Client: I want to understand one patch of a target, a mostly helical surface where small and greasy side chains sit beside a few charged ones. The binder covering it is a nanobody, and the target is L-rhamnose mutarotase from Gammaproteobacteria. Both sequences follow, numbered sequentially along each chain.

Target: MQQHVLMIDLVDDETMIGEYVAWHASGAVPASVISSIRDSGITAMNIYRVANRLAMVIEVTDDFSFKSKAVSDREDPDVVAWEALMARFQRPLPCAEPGEKWVIGELIFNLTATS

Starting binder: QVQLQESGGGLVMTGGSLRLSCAVSGRGIAAYFPAWFRQAPGKEREFVSGMILLVGRTYSADSVKDRFTISRDKTKNTVYLQMNSLKPEDTAVYYCAAIFLADLDNVEDPEGYQYWGQGTQVTVSS

Predicted starting complex, target first:
């Protein structure tokens, strides 16, 4: 079991931020998108917001692959539609590569790993 | 690239009904917001109805929201406009249009839409 943190910004507009949050309310995310997330090997996912900045914390199975998820996402019409809808609200971080949305955070400290 | 083609227009009496179809070819419509616009002679193109297909959320102009219904057929890559209780003022050329969901802003603004069909004439007679 592994943990990853990913980050992105939202467009810094109160109405846009509010609408993005509403799309993630309980029951608002389409069941087919939820299933796609679970089928990729993501066992937990929480998205946190401070102002227009988002942090996503995921737990994944040991065989999880970001590359494999990206390939299957592009082939799933519901995921394609959801990602296009979400892209309206999102602002890539300055450090993001072209076409990159969520940027994977580097783990720089782990309290439990210290002897 | 998507291509859009309307069908189902024609002549109908006041109080009648028509169903317009918008067939989508090329790339699928999954990442797009489909909408119907209409243009009467001497008037500007106006928004009629549109739909976020993934979740079924619909948008309709106030003038038609109790009479016109947008829907879609998942199996045929087709969007419909059911028009009931038609009035002479509904006479127009009806256009199917689409905009990429990531670019969606004001659903009623025709200048935002990237793809347009050729149009189908609807004439409502007294």
């Amino acid at each position: 079991m592994q943990q990853h943190v990913l980050m992105i910004d939202l467009v810094d507009d109160e109405t846009m931020i509010g609408e993005y949050v509403a799309w993630h309310a309980s029951g608002a995310v389409p069941a087919s998108v939820i299933s796609s997330i679970r089928d990729s090997g993501i066992t937990a996912m929480n998205i946190y917001r401070v102002a227009n900045r988002l942090a996503m914390v995921i737990e994944v199975t040991d065989d999880f692959s970001f590359k494999s998820k990206a390939v299957s996402d592009r082939e799933d019409p519901d995921v394609v539609a959801w990602e296009a809808l979400m892209a309206r609200f999102q602002r890539p971080l300055p450090c993001a590569e072209p076409g990159e949305k969520w940027v994977i955070g580097e783990l720089i400290f782990n309290l439990t790993a210290t002897s | 690239q998507v291509q859009l083609q309307e069908s189902g227009g024609g002549l109908v009496m006041t109080g009648g009904s028509l169903r317009l179809s918008c067939a989508v070819s090329g790339r699928g419509i999954a990442a797009y917001f489909p909408a119907w616009f209409r243009q009467a002679p001497g008037k500007e193109r106006e928004f009629v109805s549109g739909m976020i297909l993934l979740v079924g959320r619909t948008y309709s102009a106030d003038s038609v929201k109790d009479r016109f219904t947008i829907s879609r057929d998942k199996t045929k890559n087709t969007v419909y406009l059911q028009m009931n209780s038609l009035k002479p003022e509904d006479t127009a050329v009806y256009y199917c249009a689409a905009i990429f969901l990531a670019d969606l802003d004001n659903v009623e603004d025709p200048e935002g839409y990237q793809y347009w069909g050729q149009g189908t004439q609807v004439t409502v007679s007294s």

What holds the two together at the outset?

Consultant: Mostly the second and third binding loops, CDR2 and CDR3. In CDR2, Ile52, Val55 and Arg57 pack on the target's Trp23, and Leu54 reaches the target's Pro30, Asp78, Ala81 and Trp82. In CDR3, Phe100 and Leu101 lie against target residues around Ala84, Ala102 shares a backbone hydrogen bond with target Ala84, and Leu104 makes one through its backbone to target Arg88. In CDR1, Ala30 rests on target Pro77. All of this is computed, not measured: models generate the interfaces, and the effects on binding are predicted by scoring them.

Client: Round one is Leu104 to Phe, in CDR3. If it were adopted, would it be worth keeping for binding purposes?

Consultant: Yes, predicted binding improves, and Phe104 joins the current lead. The backbone hydrogen bond to target Arg88 survives the substitution, and the side chain now packs on that arginine as well. The larger aromatic surface probably helps.

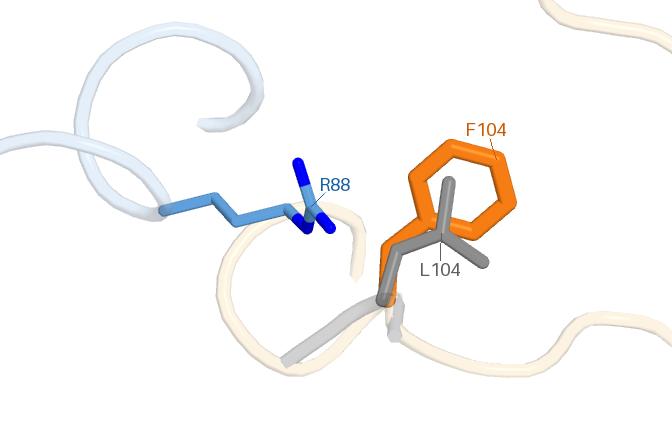
Leu104 to Phe, with the old side chain in gray, the new one in orange and target Arg88 in blue. Here and below, any dashes link polar atoms that lie close in one sampled model; the text counts only contacts that most of the models share.

Client: Next is Ala30 to Arg in CDR1. Is that expected to be affinity-enhancing or affinity-reducing?

Consultant: Expected to be reducing, so Ala30 stays. In the current lead, Ala30 packs on the target's Pro77 and Val80. Arg30 keeps Pro77, loses Val80 and gains a salt bridge with target Asp78. The new charge pair apparently doesn't repay the cost of placing a long, charged side chain here.

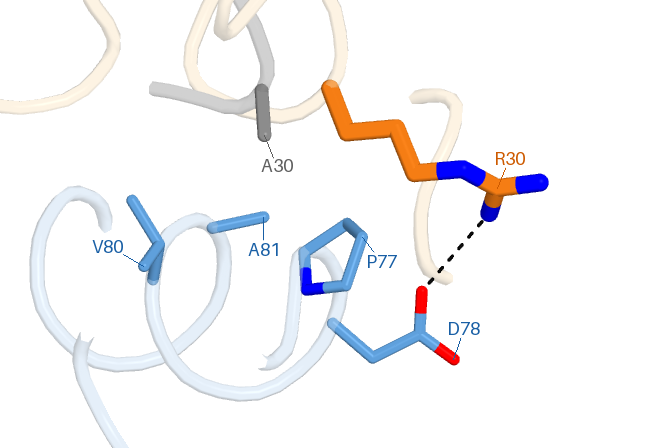
Ala30 to Arg, with target residues Pro77, Asp78, Val80 and Ala81.

Client: Now two substitutions together, Ala30 to Met and Leu54 to Phe. Does the variant gain or lose affinity for the target?

Consultant: It loses a great deal of predicted affinity, and the lead is unchanged. Before, Ala30 touches target Pro77 and Val80, while Leu54 packs on target Pro30, Asp78, Ala81 and Trp82. The variant's interface isn't modelled reliably enough to compare contacts. Both new side chains are bulkier, so crowding is possible, but the pair can't tell us which one matters.

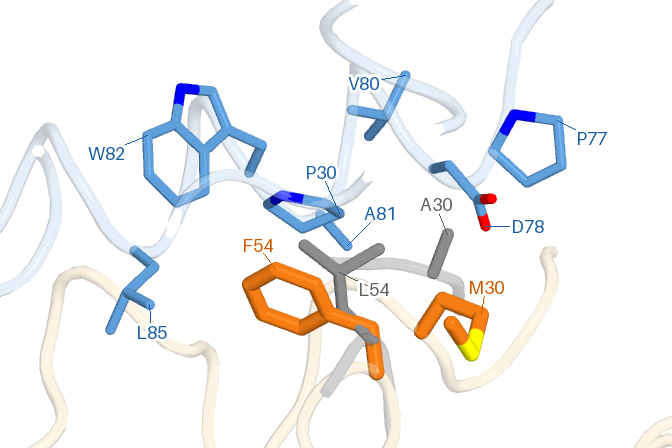
Leu54 to Phe and Ala30 to Met, with target residues Pro30, Pro77, Asp78, Val80, Ala81, Trp82 and Leu85.

Client: Another pair: Ala31 to Ser in CDR1 and Val55 to Arg in CDR2. Does it impair binding to the target?

Consultant: Yes, predicted binding is badly impaired, and neither substitution is kept. Ala31 has only marginal contact with the target's Val80, Ala81 and Ala84, whereas Val55 packs on target Trp23. No trustworthy interface emerges for the variant. Swapping a compact, greasy valine for a long, charged arginine is the more drastic change and the likelier culprit, though that isn't isolated.

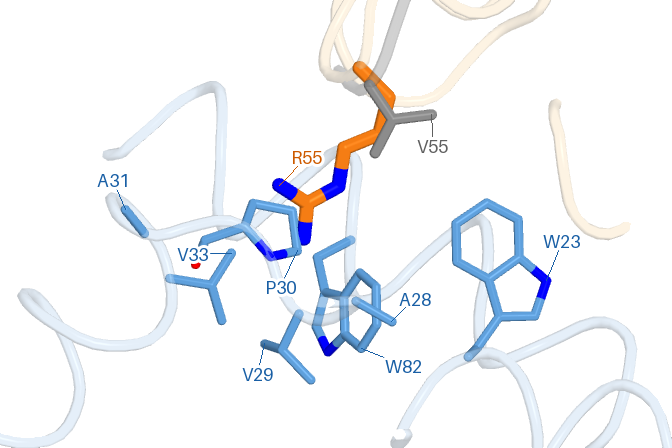
Val55 to Arg, laid onto the earlier design's pose, with target residues Trp23, Ala28, Val29, Pro30, Ala31, Val33 and Trp82.

Client: Then Gly28 to Phe in CDR1, with Phe100 to His in CDR3. Should this variant be considered a downgrade from the current lead?

Consultant: No, it is a predicted upgrade, and both substitutions carry forward. Gly28 has no lasting contact with the target; Phe28 packs on target Glu75, Pro77 and Val80. His100 packs on target Ala84, which Phe100 only grazes in the lead. In exchange, Ala30 lets go of target Pro77 and Val80, and Leu101 of target Ala81. The new aromatic surface at 28 plausibly contributes, but the two changes arrive together.

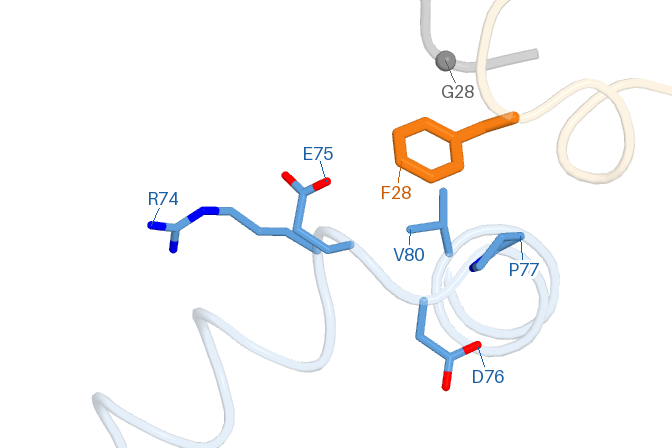
Gly28 to Phe, with target residues Arg74, Glu75, Asp76, Pro77 and Val80.

Client: What does combining Phe28 to Ile with Asp105 to Leu, in CDR3, do to affinity for the target?

Consultant: It lowers it, by prediction, so Phe28 and Asp105 remain. Ile28 keeps target Val80 but loses Glu75 and Pro77. Asp105 forms a salt bridge with target Arg88 in the current lead, and uncharged Leu105 cannot. Either loss could account for the decline.

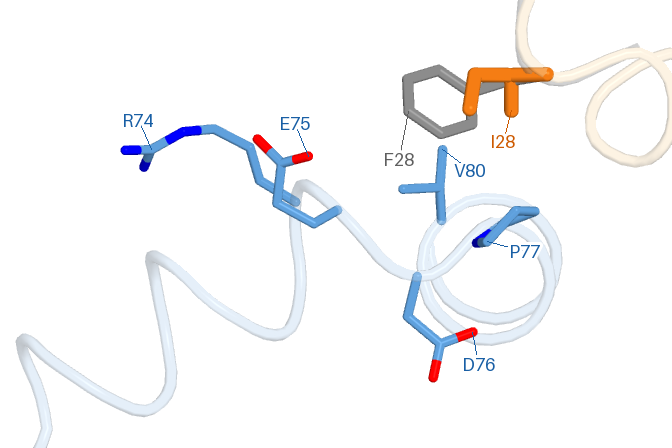
Phe28 to Ile, with target residues Arg74, Glu75, Asp76, Pro77 and Val80.

Client: Consider Arg27 to Lys in CDR1 together with Arg57 to Asp in CDR2. If adopted, would they be worth keeping?

Consultant: No, predicted binding declines sharply, and both arginines stay. Arg27 has a salt bridge with target Glu75; Lys27 carries the same charge but holds no steady contact. Arg57 packs on target Trp23, which the shorter Asp57 hardly reaches. Phe28 also loses target Glu75. Reduced cover over the tryptophan may matter, but the damage can't be divided between the two sites.

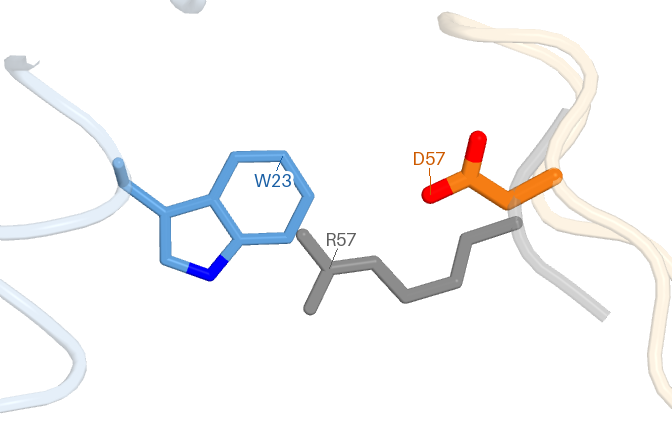
Arg57 to Asp, with target residue Trp23.

Client: The same two positions again, now Arg27 to Gln and Arg57 to Ser. Enhancing or reducing?

Consultant: Expected to be strongly reducing; the lead stands. Gln27 has no charge with which to keep the salt bridge to target Glu75, and small Ser57 loses target Trp23 altogether. Elsewhere, Phe28 drops target Glu75 and Asp105 drops its salt bridge with target Arg88. Both arginines look useful, though the two sites again change together.

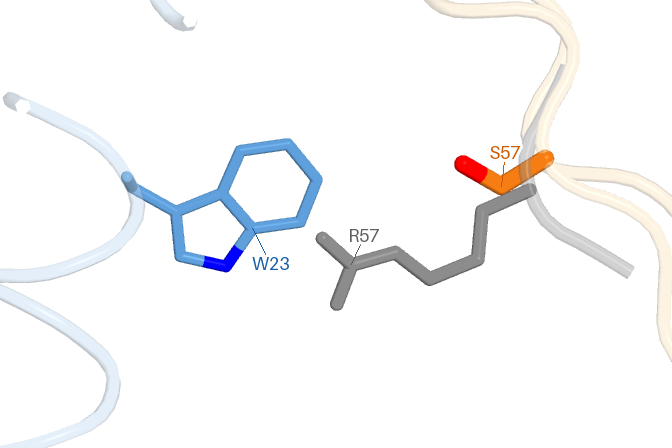
Arg57 to Ser, with target residue Trp23.

Client: A single substitution now, Phe28 to Thr. Does it gain or lose affinity?

Consultant: It loses predicted affinity, and Phe28 stays. Thr28 keeps none of the packing on target Glu75, Pro77 and Val80. Ala30 returns to target Pro77 and Leu101 to target Ala81, but that doesn't make up the difference. With nothing else altered, the decline belongs to this position, probably because threonine is too small to replace the aromatic ring.

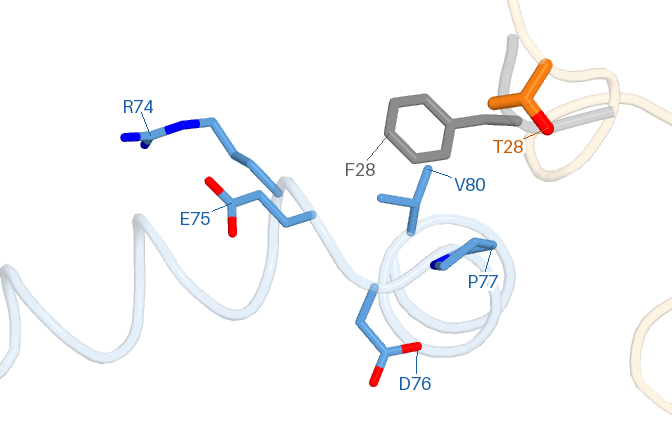
Phe28 to Thr, with target residues Arg74, Glu75, Asp76, Pro77 and Val80.

Client: Next, Phe104 goes back to Leu, and Glu108, also in CDR3, becomes Arg. Does this impair binding?

Consultant: No, predicted binding improves, and both substitutions enter the current lead. The contacts don't explain it. Leu104 keeps the backbone hydrogen bond to target Arg88 but gives up the side-chain packing, and Asp105 loses its salt bridge with the same residue. Position 108 has no steady target contact before or after. The gain belongs to the pair, and I can't assign it further.

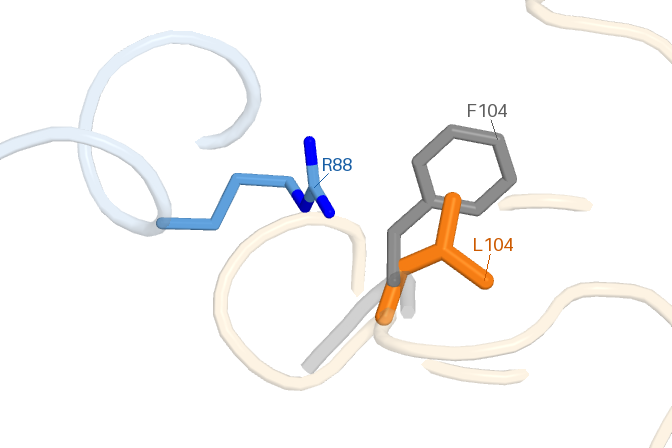
Phe104 to Leu, with target residue Arg88.

Client: Phe28 to His, on its own. Is that a downgrade from the current lead?

Consultant: Yes, a large one by prediction, so Phe28 is retained. His28 makes a side-chain hydrogen bond to the backbone of target Arg74 and still packs on Val80, but loses target Glu75 and Pro77. The backbone hydrogen bond between Ala102 and target Ala84 disappears too. The more polar ring seems a poor substitute for phenylalanine's greasy one.

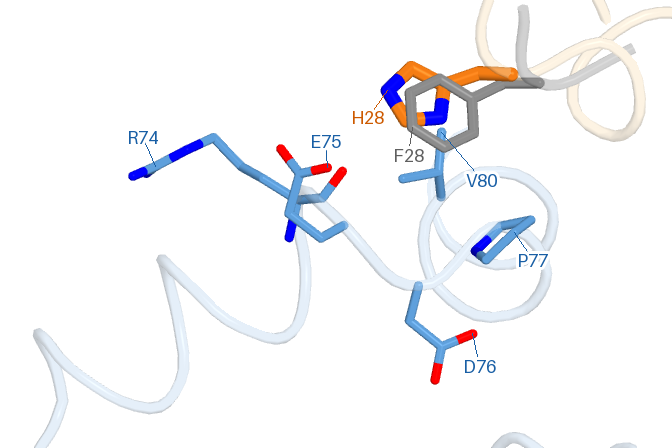
Phe28 to His, with target residues Arg74, Glu75, Asp76, Pro77 and Val80.

Client: What do Ala30 to Gly and Val55 to Phe, taken together, do to affinity?

Consultant: They lower it greatly, by prediction, and neither is adopted. Gly30 keeps the same faint contact with target Ala81 that Ala30 has in this lead. Phe55 holds target Trp23 and adds Pro30, Trp82 and Leu85. On contacts alone this should look attractive, so they don't explain the result. Strain from fitting the larger ring is one possibility.

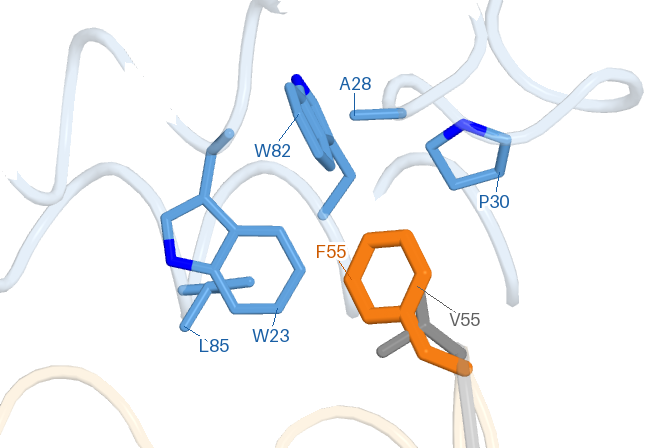
Val55 to Phe, with target residues Trp23, Ala28, Pro30, Trp82 and Leu85.

Client: In CDR3, Leu101 to Phe with Leu104 to Ile. Worth keeping?

Consultant: No, predicted binding falls steeply, and both leucines stay. Leu101 packs on target Ala84 and Leu85, and Leu104 has its backbone hydrogen bond to target Arg88. The variant yields no dependable interface to compare. Phe101 may be too bulky beside those residues, but Ile104 changes at the same time.

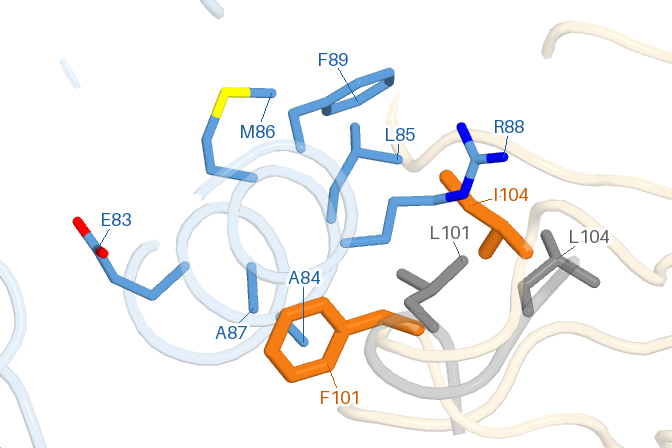
Leu101 to Phe and Leu104 to Ile, laid onto the earlier design's pose, with target residues Glu83 to Phe89.

Client: Phe28 to Ile returns, this time with Ala102 to Pro. Enhancing or reducing?

Consultant: Expected to be severely reducing; the lead holds. Phe28 packs on target Glu75, Pro77 and Val80, and Ala102 shares its backbone hydrogen bond with target Ala84. The variant's interface can't be modelled with confidence. Proline restricts the backbone, so it may disturb that bond, but the pairing leaves the blame open.

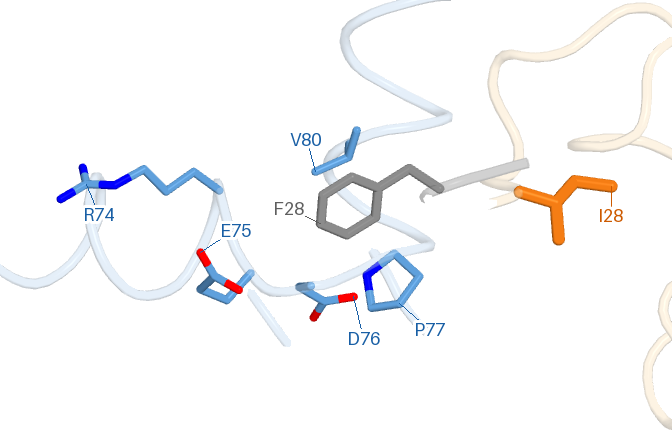
Phe28 to Ile, laid onto the earlier design's pose, with target residues Arg74, Glu75, Asp76, Pro77 and Val80.

Client: His100 to Asn, with Arg108 back to Glu. Does the variant gain or lose affinity?

Consultant: It loses predicted affinity, and His100 and Arg108 stay. Asn100 only skims target Ala84, where His100 packs properly, although Ala102 now packs there too. Position 108 still has no steady target contact. Losing the histidine ring may weaken the fit, but reversing 108 could also contribute.

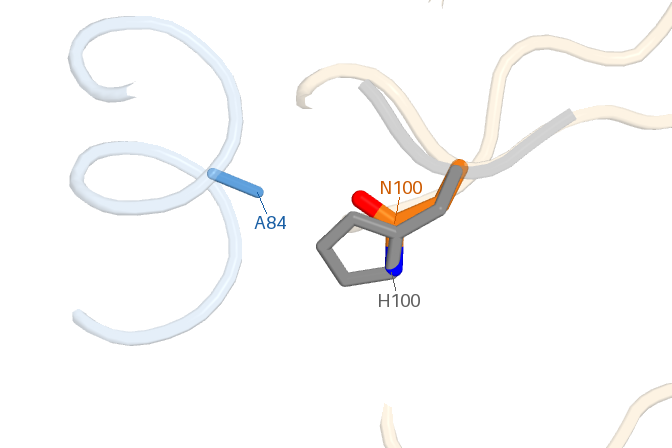
His100 to Asn, with target residue Ala84.

Client: Leu101 to Glu alone. Does it impair binding?

Consultant: Yes, severely, by prediction, so Leu101 remains. Glu101 still packs on target Ala84 and Leu85 and even gains a salt bridge with target Arg88. Leu104, however, trades its backbone hydrogen bond to that arginine for packing. A negative charge set against greasy neighbours probably costs more than the salt bridge returns.

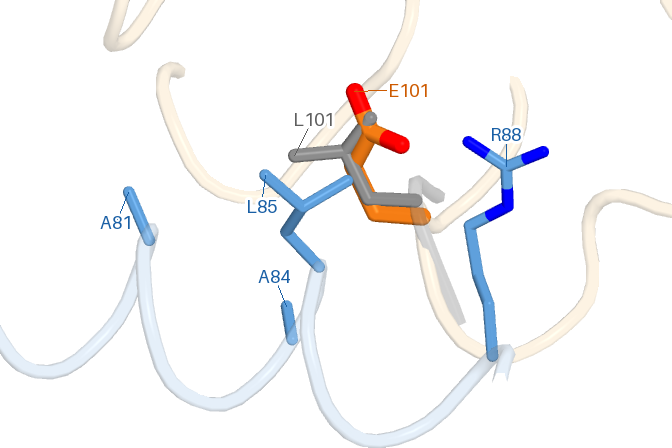
Leu101 to Glu, with target residues Ala81, Ala84, Leu85 and Arg88.

Client: In CDR2, Leu54 to Pro and Arg57 to Ala. A downgrade?

Consultant: Yes, a large predicted one, and neither is kept. Leu54 packs on target Pro30, Asp78, Ala81 and Trp82, and Arg57 on target Trp23. The variant gives no reliable interface. Both replacements offer less side chain to cover the target, but their effects can't be separated.

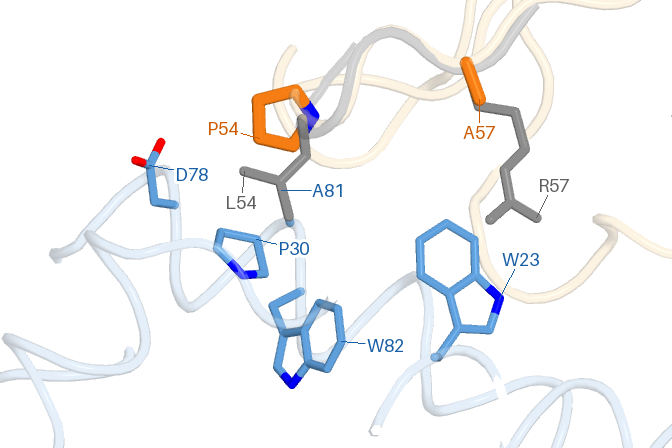
Leu54 to Pro and Arg57 to Ala, laid onto the earlier design's pose, with target residues Trp23, Pro30, Asp78, Ala81 and Trp82.

Client: And Leu54 to Gly by itself: what does it do to affinity?

Consultant: It lowers it drastically, by prediction, and Leu54 stays. Glycine has no side chain to fill the place where leucine meets target Pro30, Asp78, Ala81 and Trp82, and no confident interface is recovered. Here the loss traces to position 54 alone.

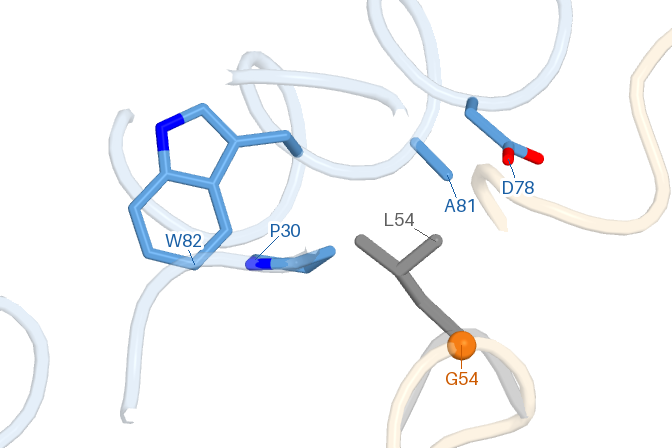
Leu54 to Gly, laid onto the earlier design's pose, with target residues Pro30, Asp78, Ala81 and Trp82.

Client: So which design finishes as the best?

Consultant: The one from the round that restores Leu104 and introduces Arg108. It differs from the start by Phe28, His100 and Arg108, and is predicted to bind far better. Whether it really binds is unknown.

Final binder: QVQLQESGGGLVMTGGSLRLSCAVSGRFIAAYFPAWFRQAPGKEREFVSGMILLVGRTYSADSVKDRFTISRDKTKNTVYLQMNSLKPEDTAVYYCAAIHLADLDNVRDPEGYQYWGQGTQVTVSS

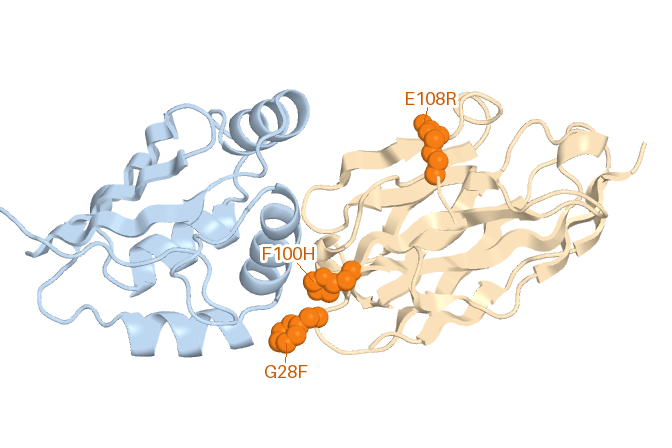
The whole final complex, target in pale blue and binder in pale orange, with the side chains that differ from the start as orange spheres.

Client: What, then, does this target want from a binder?

Consultant: The predictions favor a greasy, well-fitted core. Position 54 wants leucine against target Pro30, Ala81 and Trp82; glycine alone ruins it, and phenylalanine and proline fail in company. Position 101 also wants leucine, since glutamate fails there despite its salt bridge. Position 28 wants phenylalanine over target Pro77 and Val80: threonine and histidine each lose ground alone, and isoleucine does so in both pairings.

Around target Trp23, they favor keeping Val55 and Arg57, and Arg27 opposite target Glu75, though every test of these comes with a second change. Histidine at 100 looks preferable to asparagine, with the same caution. Ala102 and Leu104 matter for their backbone hydrogen bonds, so proline at 102 is a risk. Leucine or phenylalanine can serve at 104, and the benefit of Arg108 remains unexplained.

What to avoid is a charge placed among greasy neighbours for the sake of one salt bridge, as with Arg30 and Glu101, and bulk added merely to collect contacts, as Phe55 warns.